A loop tyrosine marks the binding site on this lipocalin family protein from Flavobacteriaceae. It follows two aspartates and a proline, presenting an antibody Fv with acidic and nonpolar surfaces side by side.

Target sequence: MKKLILLLTAVTLTFTSCSSDDDNPPIQEVEEDAFVGVWSLSKALLNDNELPIDDCDVQSNFTIKSNGTFVESSYTTTAAGTCESDFADAGTWENLGNNTYKLKYDADEDGDTYQEDVAVNTESFSIFYDDPYIYVFTKN

Starting Fv: VH: EVQLQQSGAELVKPGASVKLSCKASGYTFTDETFHWVKQRPGRGLEWIGRIDPDNPGRKYNLKFKSKATLTVDKPSSTAYMQLSSLTSEDSAVYYCAREGGDDWAYVFYWGQGTTLTVSS VL: QAVVTQESALTTSPGETVTLTCRSSTGGDELGNFANWVQEKPRHLFTGLIGGTSIRAPGVPARFSGSLIGNKAALTITGAQTEDEAIYFCALIQFGGWVFGGGTKLTVL

Folding the sequences together gives this model.
Amino acid sequence: MKKLILLLTAVTLTFTSCSSDDDNPPIQEVEEDAFVGVWSLSKALLNDNELPIDDCDVQSNFTIKSNGTFVESSYTTTAAGTCESDFADAGTWENLGNNTYKLKYDADEDGDTYQEDVAVNTESFSIFYDDPYIYVFTKN
Amino acid sequence: EVQLQQSGAELVKPGASVKLSCKASGYTFTDETFHWVKQRPGRGLEWIGRIDPDNPGRKYNLKFKSKATLTVDKPSSTAYMQLSSLTSEDSAVYYCAREGGDDWAYVFYWGQGTTLTVSS
Amino acid sequence: QAVVTQESALTTSPGETVTLTCRSSTGGDELGNFANWVQEKPRHLFTGLIGGTSIRAPGVPARFSGSLIGNKAALTITGAQTEDEAIYFCALIQFGGWVFGGGTKLTVL
């Protein structure tokens, strides 16, 4: 029985200031987006000054899932010295190209929505939704 | 002139809920974050949390996470704090306060306070 | 969470320079940038004076200044006036929120 040999060409997306297609693949690549993974809090800033963060704070994370959803989980140290969950929020994400991603939070109790575009630089991105605080997340 | 006018004193029974208000004037309501602070004699000041009236920003002191709910009403330029399942430990003066503006997180403007008494 | 410690009371006279201090139990790292000073006058009249350890709020008289002295944040009143008689709270901004000191009662005699 002859096996038909198909040559498969992977789509390679390059992100530049001048976007172009440089591949013409016959089959979609199944590899996960580089954004998929767990991104932990590594730095917090207020008015351009770095806030001290502890071992509990750095457990705060974005979990970016291959199904197009994310969860943001925040942790803090209680007065008793235990590390406890502060909040968790969820939403959807979309690759916009050029190492830029959209985060769309699920609607809150009043039906209000929020979204933020993030740029990934050297495996980190910054969050600005809590102005004037800036939170930096780094991929695990 | 920035002004924060808080609602009047409340006398409530244990187990009830109360909603305290803070009406802002003299600036664009959505431009600045509000803070809520609890004052008890001999216990000092305790930060309850903050709310950005624009989007999305609520943050609570974990001690108050299940006690306080912060909301705003943009049309009335009013911030609210609801306190639930009241006990005598909730008897205090409560302040709303606003950040100083110009991208500062520093709280410079304070309301006059609302006295809450929880009496069994 | 940090414990913020202040002098319980200080007495000064009109025209004198007085310094109030604020210390953190977690050390001094946040004192350089995140100490705030708030004035309480009678009948719950609260006014923010200093933010970011040294930034004077708009409209606050120039006699009020904030600084770092050693491992303590400091509020200095240069040429104290009788209307400066008040309670002064130090607050530290931390990742988990704000932590207040117990307040310093300043008497101006």
């Amino acid at each position: 029985m002859k096996k038909l040999i198909l040559l498969l060409t992977a789509v390679t997306l390059t992100f530049t200031s001048c976007s172009s297609d440089d591949d013409n693949p016959p089959i979609q690549e199944v590899e996960e987006d580089a954004f998929v993974g767990v991104w932990s809090l590594s730095k917090a800033l207020l008015n351009d000054n770095e806030l001290p963060i502890d071992d509990c704070d750095v457990q705060s994370n974005f979990t970016i899932k291959s199904n197009g959803t994310f969860v943001e989980s925040s942790y803090t140290t209680t007065a008793a010295g235990t590390c406890e969950s502060d909040f968790a929020d969820a939403g959807t994400w979309e690759n916009l190209g050029n190492n830029t991603y959209k985060l769309k939070y699920d609607a809150d109790e009043d039906g209000d929505t929020y979204q933020e575009d993030v740029a990934v630089n050297t495996e980190s991105f910054s969050i600005f939704y809590d102005d004037p605080y800036i939170y930096v997340f780094t991929k695990n | 002139e920035v002004q924060l006018q808080q609602s009047g004193a409340e006398l409530v029974k244990p187990g009830a809920s109360v909603k305290l208000s803070c009406k802002a004037s003299g600036y664009t309501f959505t431009d600045e974050t509000f803070h809520w602070v609890k004052q008890r004699p001999g216990r000092g000041l305790e930060w309850i949390g903050r709310i950005d009236p624009d989007n999305p920003g609520r943050k609570y002191n974990l001690k108050f996470k299940s006690k306080a709910t912060l909301t705003v009403d943009k049309p009335s330029s009013t911030a609210y704090m609801q306190l639930s399942s009241l006990t005598s430990e909730d008897s205090a003066v409560y302040y709303c306060a606003r950040e100083g503006g110009d991208d500062w997180a520093y709280v410079f403007y304070w309301g006059q306070g609302t006295t809450l008494t929880v009496s069994s | 969470q940090a414990v913020v410690t202040q002098e319980s009371a200080l007495t000064t006279s009109p025209g004198e320079t007085v310094t109030l201090t604020c210390r953190s139990s977690t050390g001094g790292d946040e004192l350089g940038n995140f100490a705030n000073w708030v004035q309480e006058k009678p009948r719950h009249l609260f006014t923010g004076l200093i933010g970011g350890t040294s930034i004077r709020a708009p409209g606050v008289p120039a006699r009020f200044s904030g600084s770092l002295i050693g491992n303590k944040a400091a509020l200095t009143i240069t040429g104290a006036q009788t209307e400066d008689e008040a309670i002064y709270f130090c607050a530290l901004i931390q990742f988990g929120g704000w932590v207040f000191g117990g307040g310093t009662k300043l008497t101006v005699l």

Numbering runs sequentially along each chain. H: and L: mark the binder's heavy and light chains, and unprefixed residues belong to the target. Each candidate is made from, and compared with, the best design so far, called the parent. All structures and binding outcomes here are computed, not measured.

## Candidate 1

H:E99L replaces a CDR-H3 glutamate that grazes P132. The predicted outcome is a loss of affinity. No reliable pose emerges, but leucine may be unable to fill a polar role of the carboxylate.

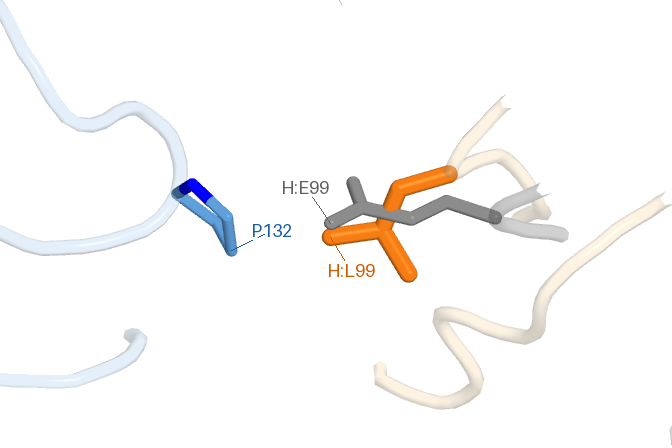
H:E99L beside P132, with the old side chain gray, the new one orange and the target blue. The close-ups each come from a single predicted structure, whose polar contacts are dashed; only those that persist from model to model count as bonds in the text.

## Candidate 2

H:N55I changes a CDR-H2 asparagine resting on Y114, and L:E30M a CDR-L1 glutamate resting on P52. The candidate is predicted to be a far poorer binder than the parent. Its placement is uncertain, and neither nonpolar replacement can be blamed alone.

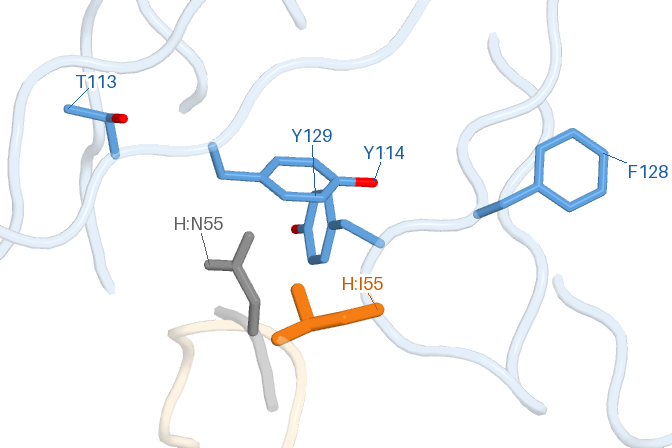
H:N55I with T113, Y114, F128 and Y129.

## Candidate 3

H:R58K alters a CDR-H2 arginine at the fringe of D108 and D110, while L:E30T alters the glutamate against P52. Predicted binding drops. The model settles on no clear pose; lysine keeps the charge, so side-chain shape or the lost glutamate may be responsible.

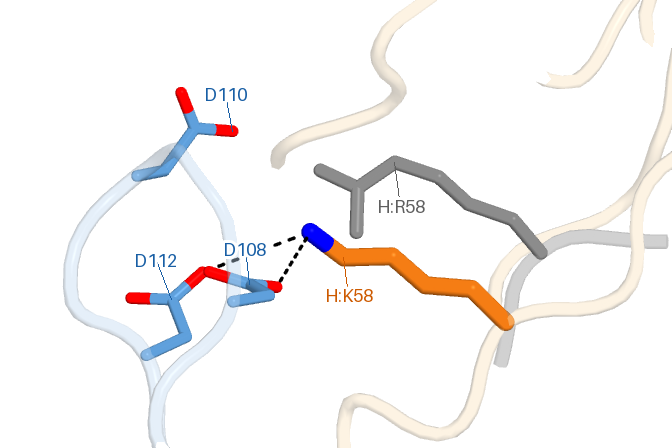
H:R58K with D108, D110 and D112.

## Candidate 4

L:G97R replaces a CDR-L3 glycine that has no persistent target contact. The modelled interaction is much weaker than the parent's. There is no dependable pose to inspect, but a bulky arginine could crowd the loop or restrict its backbone.

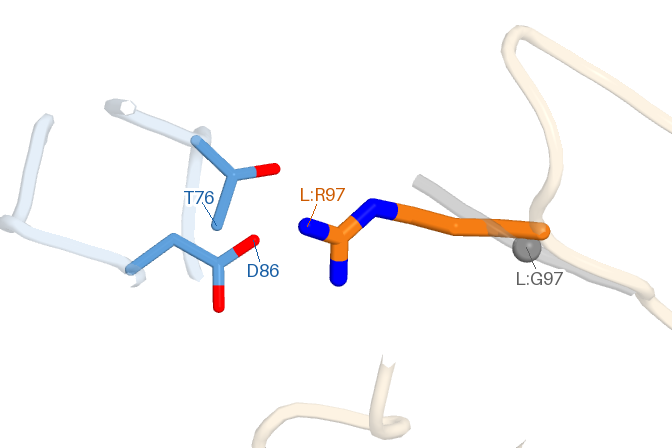
L:G97R laid onto the parent's pose, with T76 and D86.

## Candidate 5

L:N33I changes a CDR-L1 residue against N49. L:F95P changes the CDR-L3 phenylalanine lying among L41, A44, I53, D57 and Y135. Computationally, the candidate binds very unfavorably compared with the parent, and its position is unresolved. Losing so well-packed a ring is a plausible cause, although the two effects are not separated.

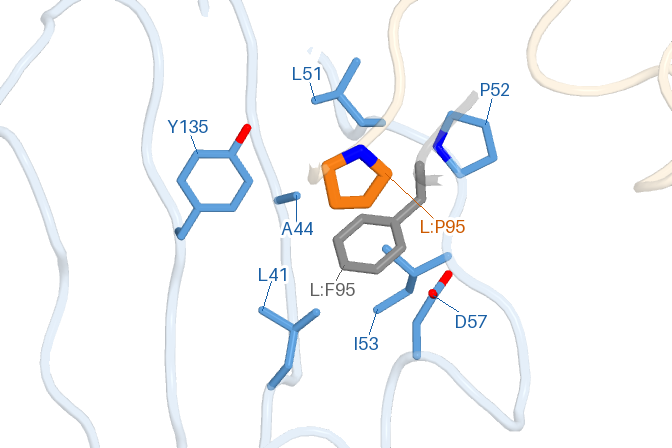
L:F95P with L41, A44, I53, D57 and Y135.

## Candidate 6

H:A105L enlarges a CDR-H3 alanine tucked against L46 and P132. The replacement hurts predicted binding. Leucine finds no lasting contact, while framework residue H:L62 meets E84. The larger side chain probably does not fit, and the binder shifts.

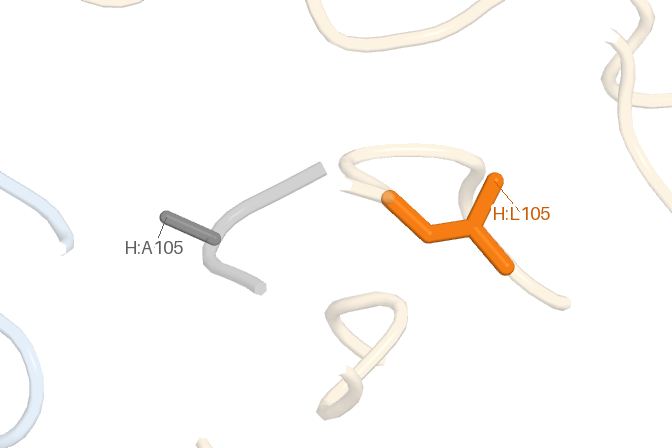
H:A105L, with the parent laid onto the candidate's pose.

## Candidate 7

H:N55K replaces the asparagine on Y114, and L:G32E a CDR-L1 glycine with no regular target partner. The predicted outcome is a gain of affinity, making this the new parent.

H:K55 hydrogen-bonds to the F128 backbone and lies along Y129, while L:E32 remains unengaged. Lysine offers reach and a hydrogen-bond donor, both lacking in the earlier isoleucine. That suggests an explanation, though neither replacement is tested alone.

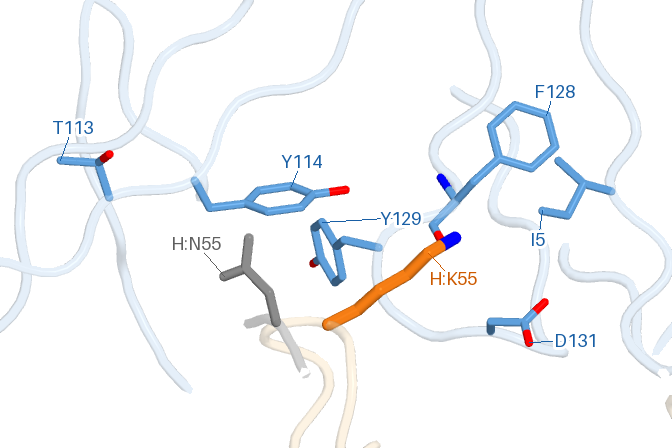
H:N55K with Y114, F128, Y129 and D131.

## Candidate 8

H:R50G removes a CDR-H2 arginine that forms a salt bridge with D130 and leans on Y133. H:D103Y replaces a CDR-H3 aspartate that contacts K3, bonds through its backbone to N47 and sits near the like-charged D131. Prediction makes this a far poorer binder than the parent.

H:Y103 keeps the backbone bond and packs against N47, but H:G50 holds nothing, and the salt bridge from H:K59 to D86 disappears. Losing the arginine probably outweighs any relief of repulsion.

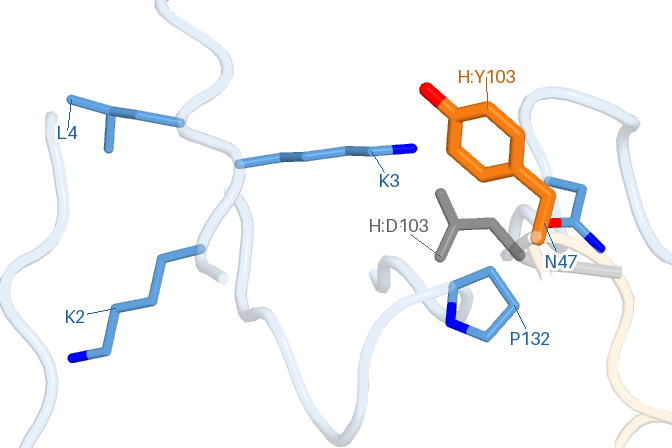
H:D103Y with K3, N47 and P132.

## Candidate 9

H:D52N replaces a CDR-H2 aspartate in marginal contact with Y129 and D131. Predicted binding rises sharply, and the candidate becomes the parent.

H:N52 hydrogen-bonds to the D131 backbone, H:E99 gains a bond to Y133, and H:D103 no longer sits close to D131. The amide likely suits this acidic loop because it removes a negative charge and adds a donor with almost no change in size.

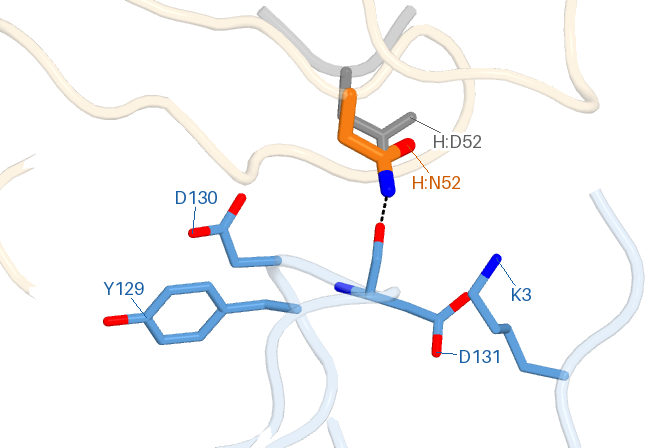
H:D52N with Y129, D130 and D131.

## Candidate 10

H:G57S changes a CDR-H2 glycine bonded backbone to backbone with Y129. H:G101K changes a CDR-H3 glycine without a settled contact. The modelled interaction is much weaker than the parent's.

H:S57 touches Y129 and bonds to D130, but the backbone pairing is gone, as is the bond from H:E99 to Y133. Neighboring binder residues pick up D108 and D110, suggesting a displaced CDR-H2.

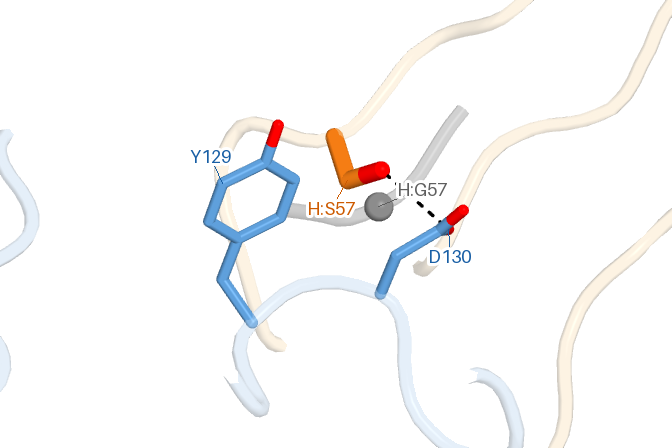
H:G57S in the double replacement, with Y129 and D130.

## Candidate 11

H:P56N replaces the CDR-H2 proline against Y114 and Y129. Computationally, the candidate binds comparably to the parent, which is retained. Asparagine only brushes D108, but a new bond from H:T33 to the D131 backbone may offset the lost packing.

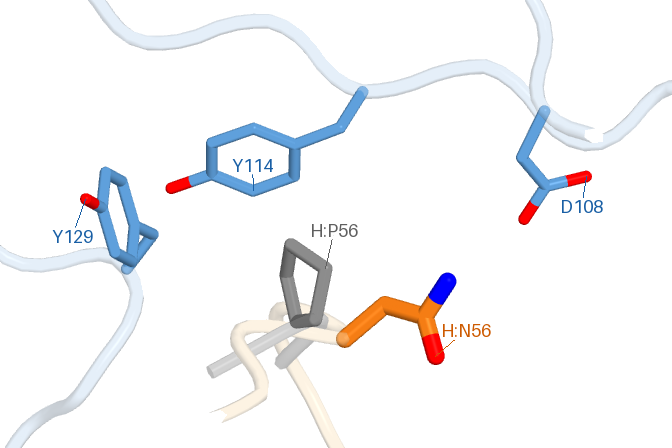
H:P56N with D108, Y114 and Y129.

## Candidate 12

H:G57S now appears alone, at the glycine paired with Y129. It hurts predicted binding. Serine again bonds to D130 in place of the backbone pairing, and the bonds from H:N52 to D131 and H:R50 to Y135 are lost. Glycine seems to permit a closer fit. The larger drop in candidate 10 suggests that H:G101K adds its own cost there.

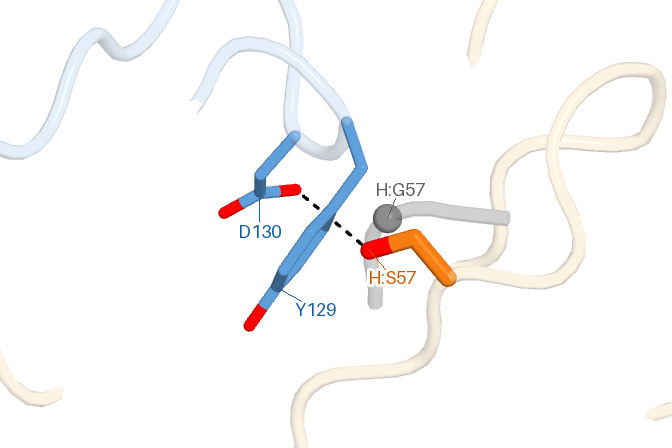
H:G57S alone, with Y129 and D130.

## Candidate 13

H:R50Y replaces the arginine that pairs with D130, leans on Y133 and bonds to Y135. The predicted outcome is a large loss of affinity.

Tyrosine still touches Y133 and hydrogen-bonds to D130, but cannot form a salt bridge. H:N52 also releases D131, and H:K59 loses its bridge to D86. Together with the glycine variant, this points to a need for arginine's charge and reach.

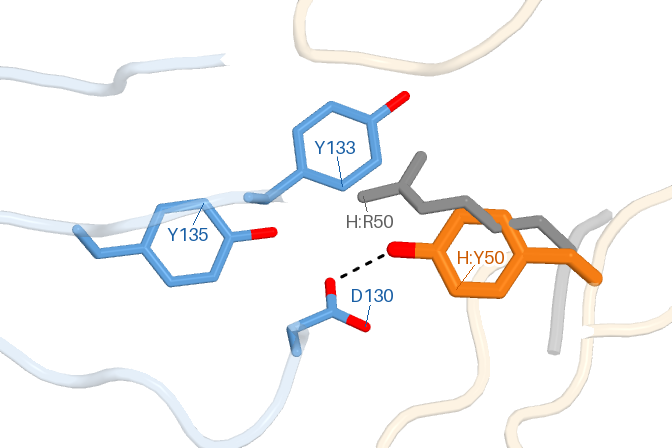
H:R50Y with D130, Y133 and Y135.

## Candidate 14

L:W98F shrinks a CDR-L3 tryptophan that skims Y133. The candidate is predicted to be on par with the parent and is not carried forward. Phenylalanine skims Y133 too, so either ring apparently serves here.

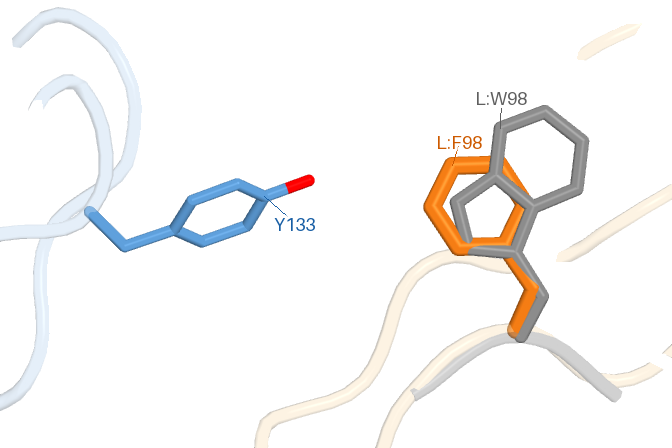
L:W98F beside Y133.

## Candidate 15

H:R58S shortens an arginine now grazing D130. L:F34M replaces the CDR-L1 ring against L46, N49, E50 and L51. Predicted binding drops. Serine still grazes D130, while methionine contacts N49, L51 and P52 but leaves L46 and E50. A flat ring may cover this loop better, though H:R58S could contribute.

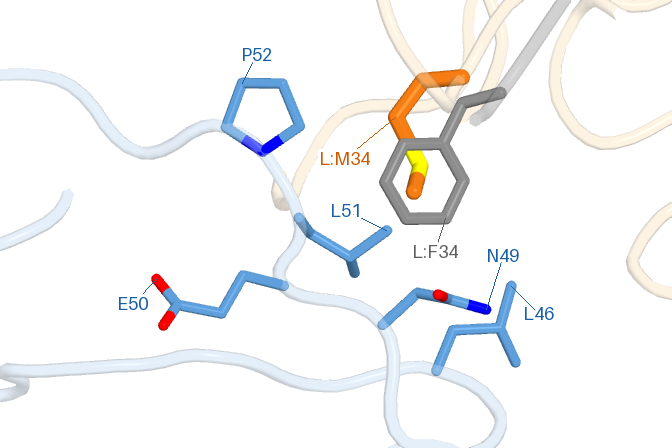
L:F34M with L46, N49, E50, L51 and P52.

## Candidate 16

H:W104L changes a CDR-H3 tryptophan with no consistent contact, and L:I93P a CDR-L3 isoleucine against L46. The modelled interaction is stronger than the parent's, and both replacements are kept.

H:L104 stays unengaged, while L:P93 touches both L46 and L51. L:F95 gives up A44 but pairs its backbone with that of P52, and L:W98 bonds to Y133. Proline may set CDR-L3 in a useful shape, although the gain belongs to the pair.

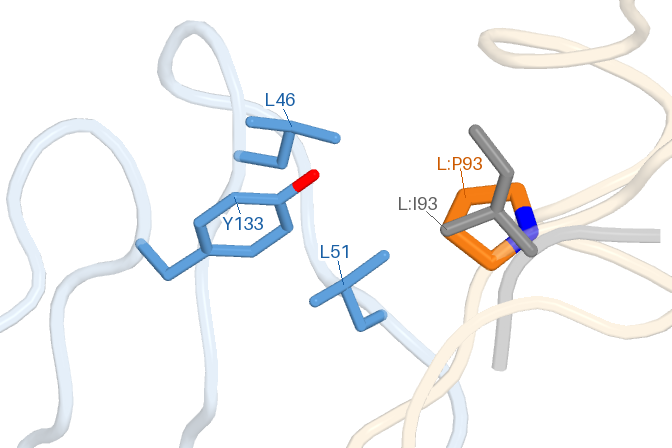
L:I93P with L46, L51 and Y133.

## What the predictions favor

Candidate 16 is the best design overall, with far better predicted binding than the start. It carries H:D52N, H:N55K, H:W104L, L:G32E and L:I93P.

Final Fv: VH: EVQLQQSGAELVKPGASVKLSCKASGYTFTDETFHWVKQRPGRGLEWIGRINPDKPGRKYNLKFKSKATLTVDKPSSTAYMQLSSLTSEDSAVYYCAREGGDDLAYVFYWGQGTTLTVSS VL: QAVVTQESALTTSPGETVTLTCRSSTGGDELENFANWVQEKPRHLFTGLIGGTSIRAPGVPARFSGSLIGNKAALTITGAQTEDEAIYFCALPQFGGWVFGGGTKLTVL

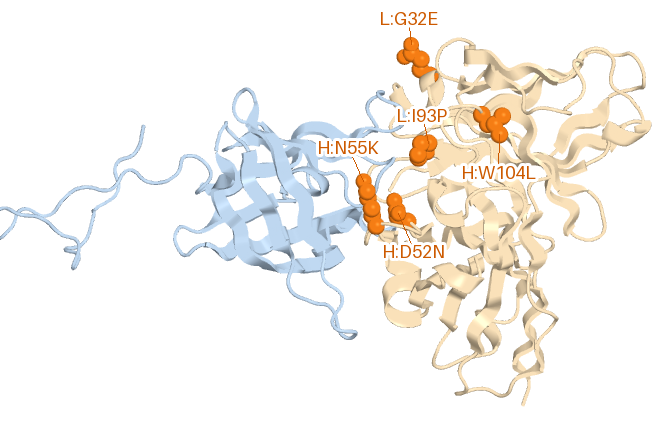
The final complex, with the target pale blue, the binder pale orange and side chains that differ from the start as orange spheres.

At the target's acidic loop from F128 to Y133, the predictions favor well-placed positive charges and hydrogen-bond donors. These are H:R50 for D130, the neutral amide H:N52 for the D131 backbone and, less certainly, the long H:K55 for the F128 backbone. Glycine at H:57 preserves backbone pairing with Y129, and polar H:E99 engages Y133. H:K59 and H:K65 pair with D86, though neither is varied.

On the nonpolar surface, the models favor rings from the light chain. L:F34 and L:P93 cover L46 and L51, while L:F95 lies against L41, I53 and Y135. The evidence for each comes from paired replacements.

The predictions disfavor an acid at H:52, loss of the H:50 arginine, leucine at H:99, and added bulk at H:57, H:105 or L:97. A new hydrogen bond appears to be a poor trade when it costs the D130 salt bridge or the close fit to the target's backbone.